Researcher: The target is bacterial 6-carboxy-5,6,7,8-tetrahydropterin synthase.

Target sequence: MPRTATIDLFKESMKFSAGHFTIFSATERENLHGHNFTLRVRITGVVDDNGMLFDYRATKRRLIALCAAWNETLLLPERSPHLRLDTSDPAEVRARFGDELLRFLPRDVTLLPVVNVTLEELSRLIGERLAVDPEVGGDPTILAMVVEVASGPGQRIAWRWSRAGEGP

Starting nanobody, numbered sequentially: QVQLQESGGGLVQAGGSLRLSCAASGSIPGIILEGWYRQAPGKLRELVAAINRKGKTFYADSVKGRFTISRDNAKNTVYLQMNSLKAEDTAVYYCNAQYASDDGLKGYWGQGTQVTVSS

Predicted structure:
């Protein structure tokens, strides 16, 4: 087995303060509220003959940029069967849950291709973007990743990926 | 629907060489990694070698220095040159092509080609 090492990307700037609500059913959701989310990414790869892991600087910058893009926005799920989104008017985003109508300025909203805005879906979404990234999933020396999203000190979810056929 | 077809397997004496080929039946948009796996009876499938679109490679320690992965873009074919073969290299060899999908990294697999190394 080759010599491996794990880079732990857990920077102060890998965070985003965002609003959300979890949808439980066609008739039940949380009130809109926010969290200070944090992102931690661990990547395991082969250490080369020069004693170096892959060049993770670009990956780190992309993760920081992702967090900056979500920061100070309301995260809304594009794939929820219970939330109807209407963006036909460029001046506003309308979200309908049953008889309830929520209206937001587009600059205040981030639409995510998820069924629900949960730690499970956020960690999966970030992890899958890394897995298809030519510089990460397309780097044959990268063997495994763990993507962790936390909504505060008490709750975190880890999404795990490995090249050796573990998971999904 | 793309199909991967391995060829070049067979019976070879220890110390000999084989070249495996993996030809794709058509274009695979979004390919980011191609490779060879092997599975011996009663063992888990293991990654043997991989190559990306930029030519960066990975080799398992057990084959490093003996095996070489390469790609011919014009033929849409990935090769595994296997030199100095040992009895422990006896396995079914599978090619794999990984591509980006909406739901993450997905892969096509070949049906496998047998390599048998006799002493």
């Amino acid at each position: 087995m080759p010599r491996t090492a794990t880079i732990d990307l857990f920077k102060e700037s890998m965070k985003f303060s965002a609003g959300h609500f979890t949808i439980f059913s066609a008739t039940e959701r949380e009130n809109l509220h926010g969290h200070n989310f944090t992102l931690r990414v661990r990547i395991t790869g082969v250490v080369d003959d020069n004693g170096m892991l892959f060049d993770y600087r670009a990956t780190k910058r992309r993760l920081i940029a992702l967090c900056a893009a979500w920061n100070e926005t309301l995260l809304l799920p594009e794939r929820s069967p219970h939330l109807r989104l209407d963006t036909s008017d460029p001046a506003e985003v309308r979200a309908r849950f049953g008889d309830e109508l929520l209206r937001f300025l587009p600059r205040d909203v981030t639409l995510l291709p998820v069924v629900n805005v949960t730690l499970e879906e956020l960690s999966r979404l970030i992890g899958e973007r890394l897995a298809v990234d030519p510089e990460v999933g397309g780097d044959p020396t990268i063997l495994a990743m763990v993507v962790e999203v936390a909504s505060g000190p008490g709750q975190r979810i880890a999404w795990r990926w490995s090249r050796a056929g573990e998971g999904p | 629907q793309v199909q991967l077809q391995e060829s070049g397997g067979g019976l070879v004496q220890a110390g000999g060489s084989l070249r495996l080929s993996c030809a794709a039946s058509g274009s695979i948009p979004g390919i980011i990694l191609e490779g060879w796996y092997r599975q011996a009876p009663g063992k888990l499938r293991e990654l043997v070698a991989a190559i990306n679109r930029k030519g960066k490679t990975f080799y398992a320690d057990s084959v490093k220095g003996r095996f070489t992965i390469s790609r011919d873009n014009a033929k849409n074919t990935v090769y595994l040159q296997m030199n100095s073969l040992k009895a422990e290299d006896t396995a079914v060899y599978y090619c794999n092509a990984q591509y980006a999908s909406d739901d993450g990294l997905k892969g096509y697999w070949g049906q496998g080609t047998q390599v048998t190394v006799s002493s």

Modeller: All structures here are modelled, so every effect on binding is a prediction, not a measurement.

Researcher: What does L33V do? The binder's Leu33, in CDR1, rests against the target's Pro140 and Arg163.

Modeller: It outperforms the starting nanobody in silico and becomes the working design. Val33 keeps target Arg163 and trades Pro140 for Gly138, while binder Lys54 loses its salt bridge to target Glu135. The shorter side chain may fit more easily against this loop.

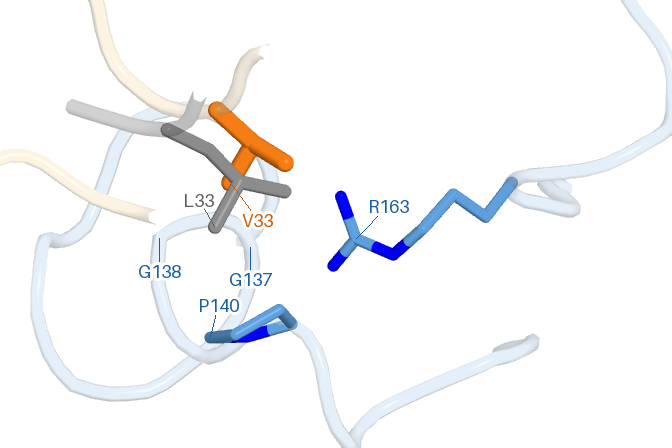
L33V with target Gly138, Pro140 and Arg163, showing the old side chain in gray, the new in orange and the target's residues in blue. Here and below, any dashes link polar atoms that lie close in one sampled model; a bond that most other predictions lack is treated as absent in the text.

Researcher: And F58W/D102I/L105W? In CDR2, Phe58 contacts target Pro2, Val46, Pro140 and Leu143. In CDR3, Asp102 grazes target Arg79, and Leu105 meets target Ala131, Val132 and Trp161.

Modeller: That design underperforms by a wide margin in silico, with no reliable binding pose. Tryptophan may be too bulky at either site, but the three substitutions cannot be separated.

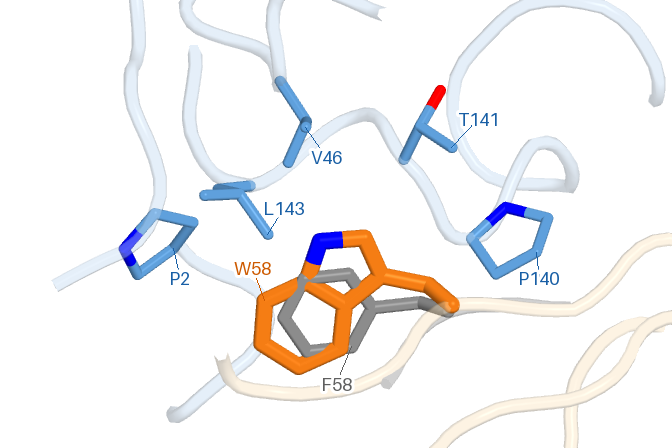
F58W with target Pro2, Val46, Pro140 and Leu143.

Researcher: What about V33T/K56D/L105I? Val33 touches target Gly138 and Arg163, and Leu105 has its hydrophobic contacts. Lys56, in CDR2, lies along target Asp139 and Pro140, forming a salt bridge with the aspartate.

Modeller: It heavily underperforms the working design in silico and cannot be placed with confidence. Asp56 would put a negative charge beside target Asp139, so repulsion is plausible, although the other substitutions may contribute.

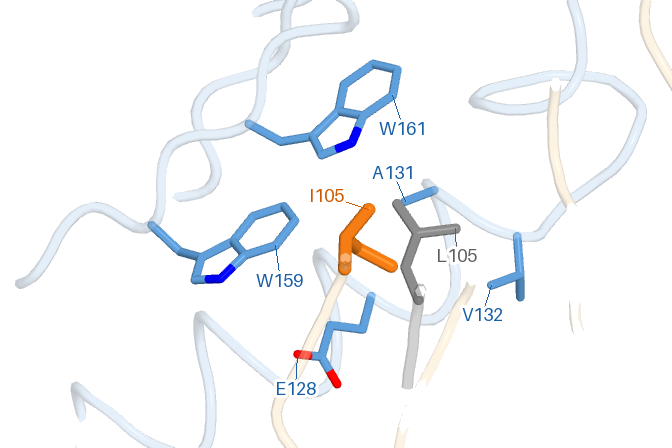
L105I with target Ala131, Val132 and Trp161.

Researcher: How does A100K/G104R/G107N fare in CDR3? Ala100 contacts target Val132, Gly104 skims target Glu128, and Gly107 has no lasting partner.

Modeller: In silico it outperforms the working design, so all three substitutions join L33V. Lys100 still meets target Val132, and Asn107 remains unengaged. Arg104 lies against target Glu128 and forms a salt bridge with it, despite the nearby positive charge of target Arg124. That pairing may help, though no design isolates it.

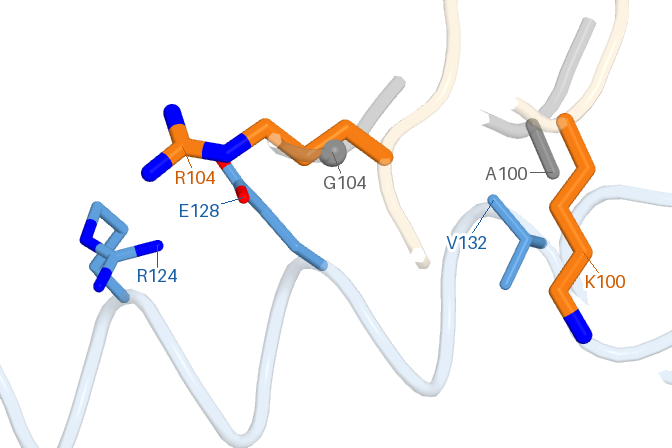
G104R and A100K with target Arg124, Glu128 and Val132.

Researcher: What happens with F58Y? Phe58 now sits among target Pro2, Val46, Pro140, Thr141 and Leu143.

Modeller: The design performs about the same in silico, so Phe58 stays. Tyrosine keeps those neighbours, suggesting that its hydroxyl is tolerated. Binder Tyr94 gains contact with target Pro168, and binder Trp109 hydrogen-bonds to the target's Glu166 backbone, without evident benefit.

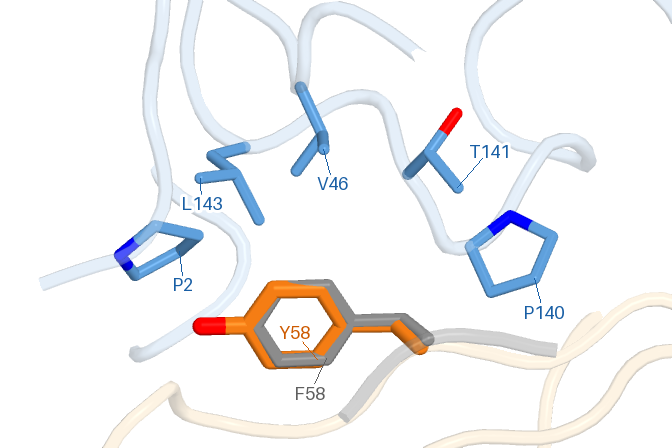
F58Y with target Pro2, Val46, Pro140, Thr141 and Leu143.

Researcher: And I28V? Ile28, in CDR1, makes no persistent contact with the target.

Modeller: It is level with the working design in silico and is not kept. Val28 also stays off the target, which probably explains why. Elsewhere, binder Val33 picks up target Arg163 and binder Phe58 lets go of target Thr141.

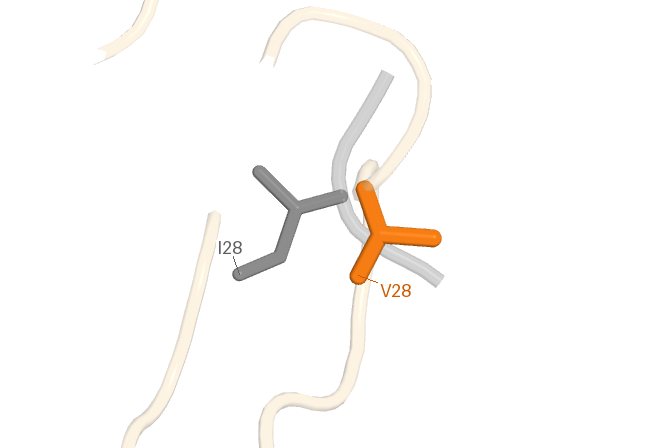
I28V, with no target residue near enough to draw.

Researcher: What does I51E do? Ile51, in CDR2, only brushes target Pro140.

Modeller: Little changes in silico, and Ile51 remains. Glutamate makes the same marginal contact, so its charge seems to have little bearing on the interface.

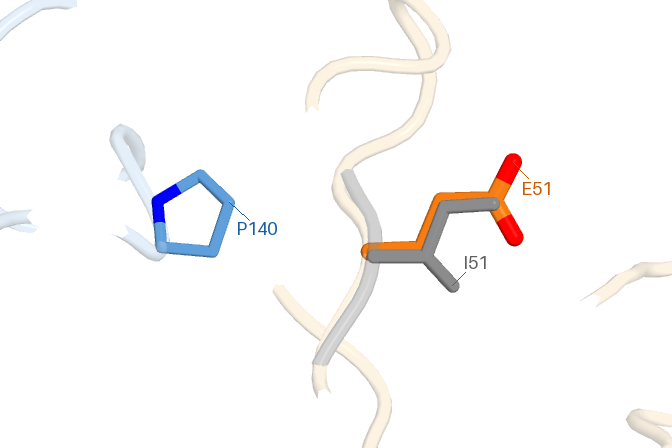
I51E with target Pro140.

Researcher: How about the neighbouring A50V? Ala50 also just reaches target Pro140.

Modeller: It roughly matches the working design in silico and is set aside. Val50 settles against target Pro140 and Arg163, binder Asp103 forms a salt bridge with target Arg129, and binder Arg104 meets target Arg124. Losses may offset these gains: binder Gln98 gives up its hydrogen bond to target Arg163, and binder Phe58 leaves target Thr141.

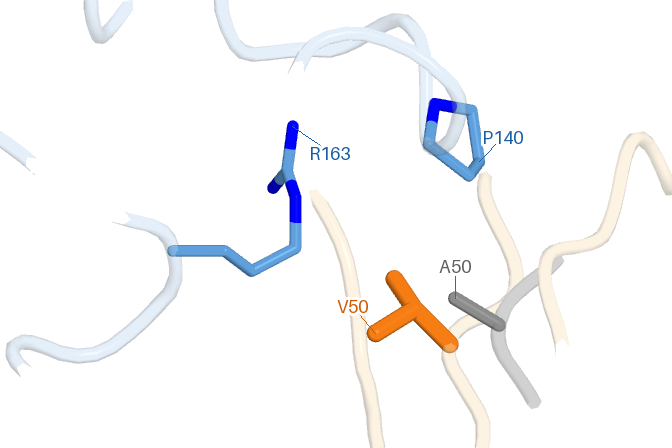
A50V with target Pro140 and Arg163.

Researcher: And L105M? Leu105 currently rests on target Val132 and Trp161.

Modeller: The two are comparable in silico, so leucine stays. Met105 holds on to target Trp161 but loses its close contact with Val132. A flexible hydrophobic chain appears to be an adequate replacement.

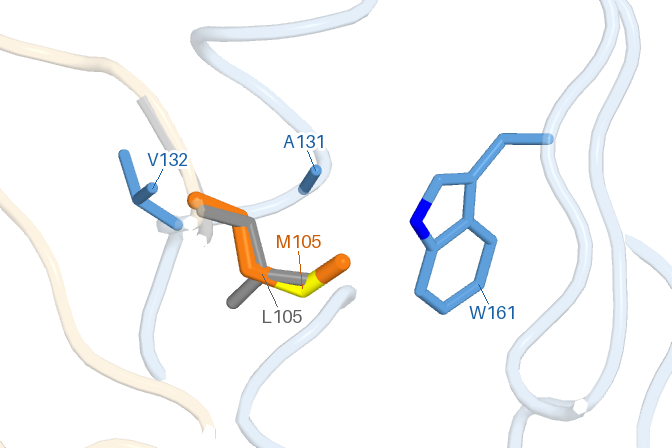
L105M with target Ala131, Val132 and Trp161.

Researcher: What comes of K56Y/R104K/L105W? Lys56 and Arg104 form salt bridges with target Asp139 and Glu128 respectively, and Leu105 contacts target Val132 and Trp161.

Modeller: This design underperforms severely in silico, leaving no trustworthy pose to inspect. Removing the charge at 56 or crowding position 105 could be responsible, but neither is tested alone.

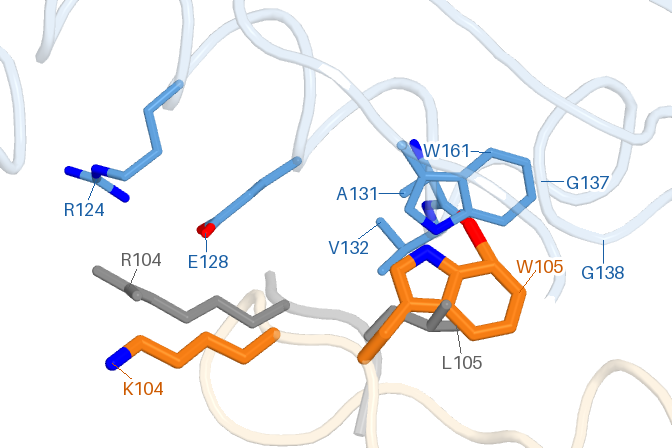
L105W and R104K with target Arg124, Glu128, Val132 and Trp161.

Researcher: What about Q98N? Gln98, in CDR3, hydrogen-bonds to target Arg163.

Modeller: It makes no clear difference in silico, and the working design stands. The shorter amide keeps that bond, which may suffice. Binder Val33 gains target Arg163, while binder Phe58 loses target Thr141 and binder Arg104 loses its salt bridge.

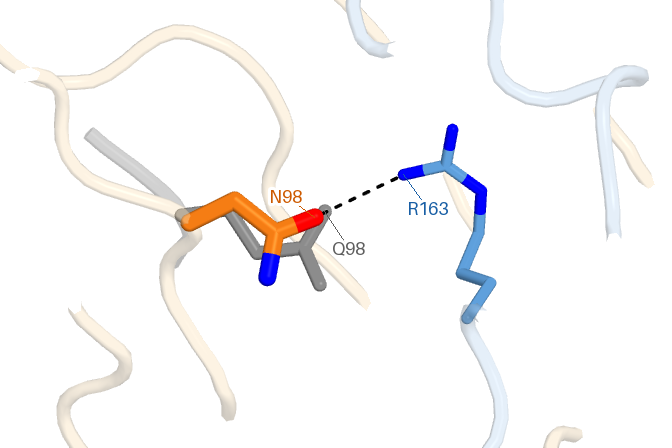
Q98N with target Arg163.

Researcher: And A50Q/F58R/L105Q? Ala50 grazes target Pro140, Phe58 occupies the patch around target Val46 and Leu143, and Leu105 meets target Val132 and Trp161.

Modeller: It underperforms in silico and is dropped. In a shifted pose, Gln50 touches target Pro140, and Gln105 hydrogen-bonds to target Trp161 and the Ser162 backbone. Arg58 forms a salt bridge with target Glu166 but abandons Pro2, Val46 and Leu143, and binder Asp61 leaves target Met1 and Pro2. The new polar contacts may not repay the lost hydrophobic packing.

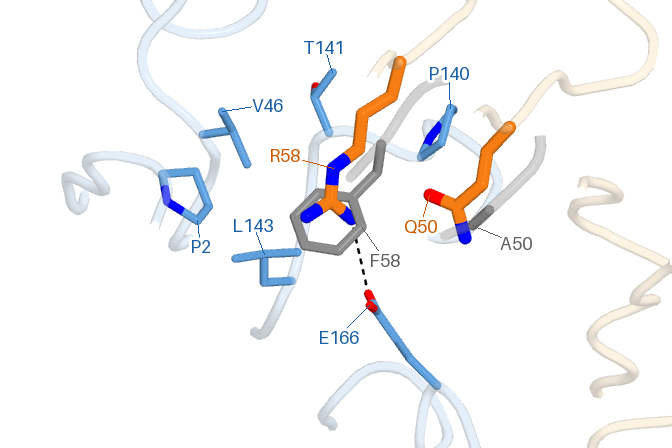
F58R and A50Q with target Val46, Pro140, Leu143 and Glu166.

Researcher: How does Q98N/L105F do? Gln98 bonds to target Arg163, and Leu105 lies against target Val132 and Trp161.

Modeller: The pair outperforms the working design in silico, and both are carried forward. Phe105 covers target Ala131, Val132 and Trp161, while its backbone hydrogen-bonds to target Glu128. Asn98 bonds to both the side chain and backbone of target Arg163, and binder Asn107 also reaches that backbone. Since Q98N alone is neutral, the gain probably comes from the phenyl ring's fit, possibly in cooperation with Asn98.

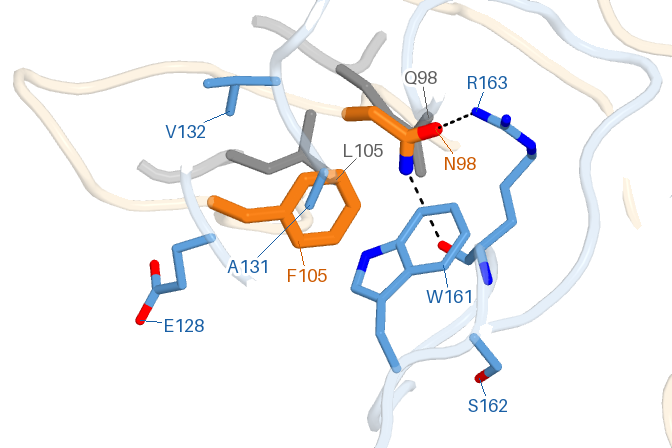
L105F and Q98N with target Glu128, Ala131, Val132, Trp161 and Arg163.

Researcher: What about V33S/K56Y/T57F? Val33 contacts target Gly138 and Arg163, Lys56 pairs with target Asp139, and Thr57, in CDR2, skims target Pro140 and Thr141.

Modeller: In silico it greatly underperforms, and no dependable pose emerges. Every design replacing Lys56 fares this way, suggesting that its salt bridge matters, although each carries other substitutions too.

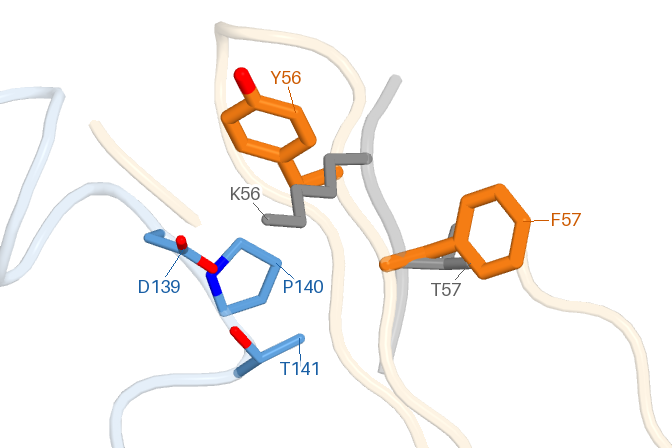
K56Y and T57F laid onto the earlier design's pose, with target Asp139, Pro140 and Thr141.

Researcher: And K100T? Lys100 leans on target Val132.

Modeller: Threonine underperforms in silico, so lysine stays. Thr100 still touches target Val132, but binder Phe105 loses that contact and binder Arg104 loses its salt bridge. Lysine may support the arrangement of CDR3, though similar losses are tolerated separately in other designs, so the contacts explain this only partly.

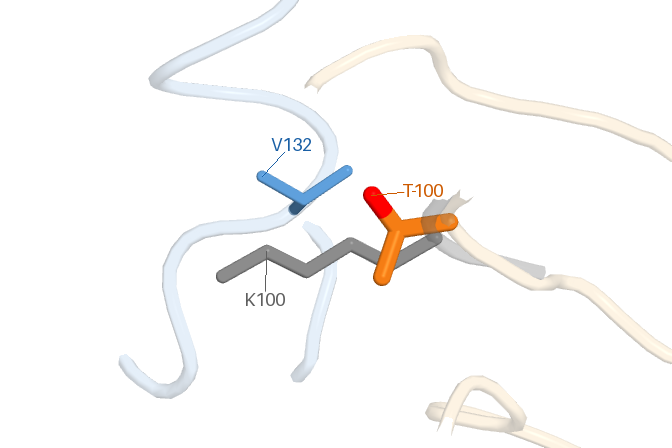
K100T with target Val132.

Researcher: What does F105V do? Phe105 spans target Ala131, Val132 and Trp161, with a backbone hydrogen bond to target Glu128.

Modeller: It underperforms the working design in silico and is not adopted. Val105 keeps all of these except Trp161, probably because it is too short. Farther away, binder Lys56 loses packing against target Asp139, and binder Asp61 leaves target Met1 and Pro2. Asp61 instead nears the like-charged target Asp49, which pairs with binder Lys64.

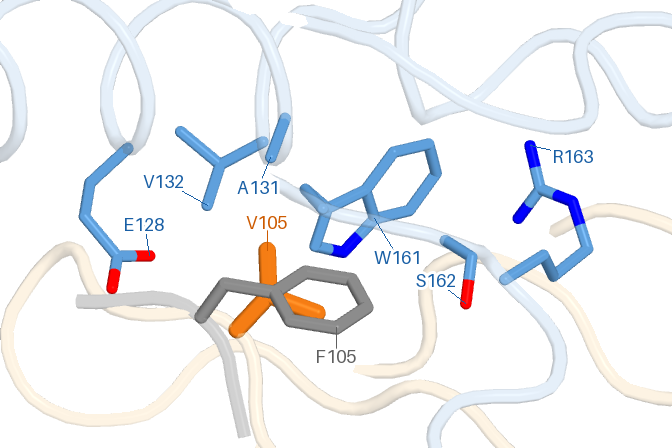
F105V with target Glu128, Ala131, Val132 and Trp161.

Researcher: Which design is best overall?

Modeller: L33V/Q98N/A100K/G104R/L105F/G107N, which far outperforms the starting nanobody in silico and has a confidently predicted interface.

Final sequence: QVQLQESGGGLVQAGGSLRLSCAASGSIPGIIVEGWYRQAPGKLRELVAAINRKGKTFYADSVKGRFTISRDNAKNTVYLQMNSLKAEDTAVYYCNANYKSDDRFKNYWGQGTQVTVSS

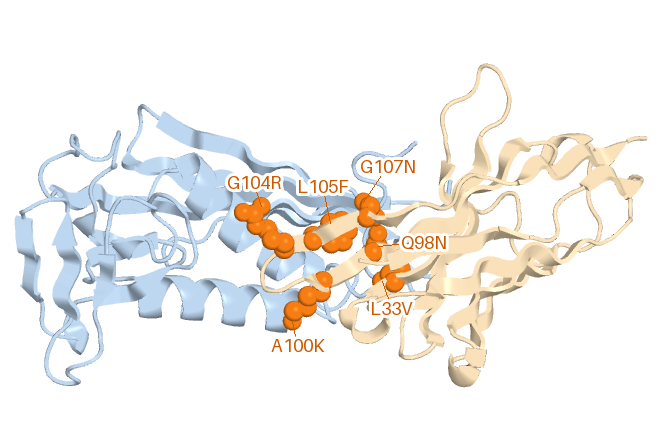
The whole final complex, with the target pale blue, the binder pale orange and side chains that differ from the start as orange spheres.

Researcher: What does this target want from a binder?

Modeller: The predictions favor covering two hydrophobic patches. Binder position 105 does best with phenylalanine spanning target Ala131, Val132 and Trp161, while 58 takes phenylalanine or tyrosine against target Pro2, Val46, Pro140 and Leu143. They also favor a compact valine at 33 beside target Gly138, and lysine over threonine at 100 beside target Val132.

Among polar contacts, the favored design pairs binder Lys56 with target Asp139 and binder Arg104 with target Glu128, though neither position is tested alone. Its amides at 98 and 107 hydrogen-bond to target Arg163.

The predictions argue against shrinking 105 to valine. Less certainly, because the substitutions come in groups, they argue against replacing Lys56, putting tryptophan at 58 or 105, or placing strongly polar side chains at 33, 58 or 105.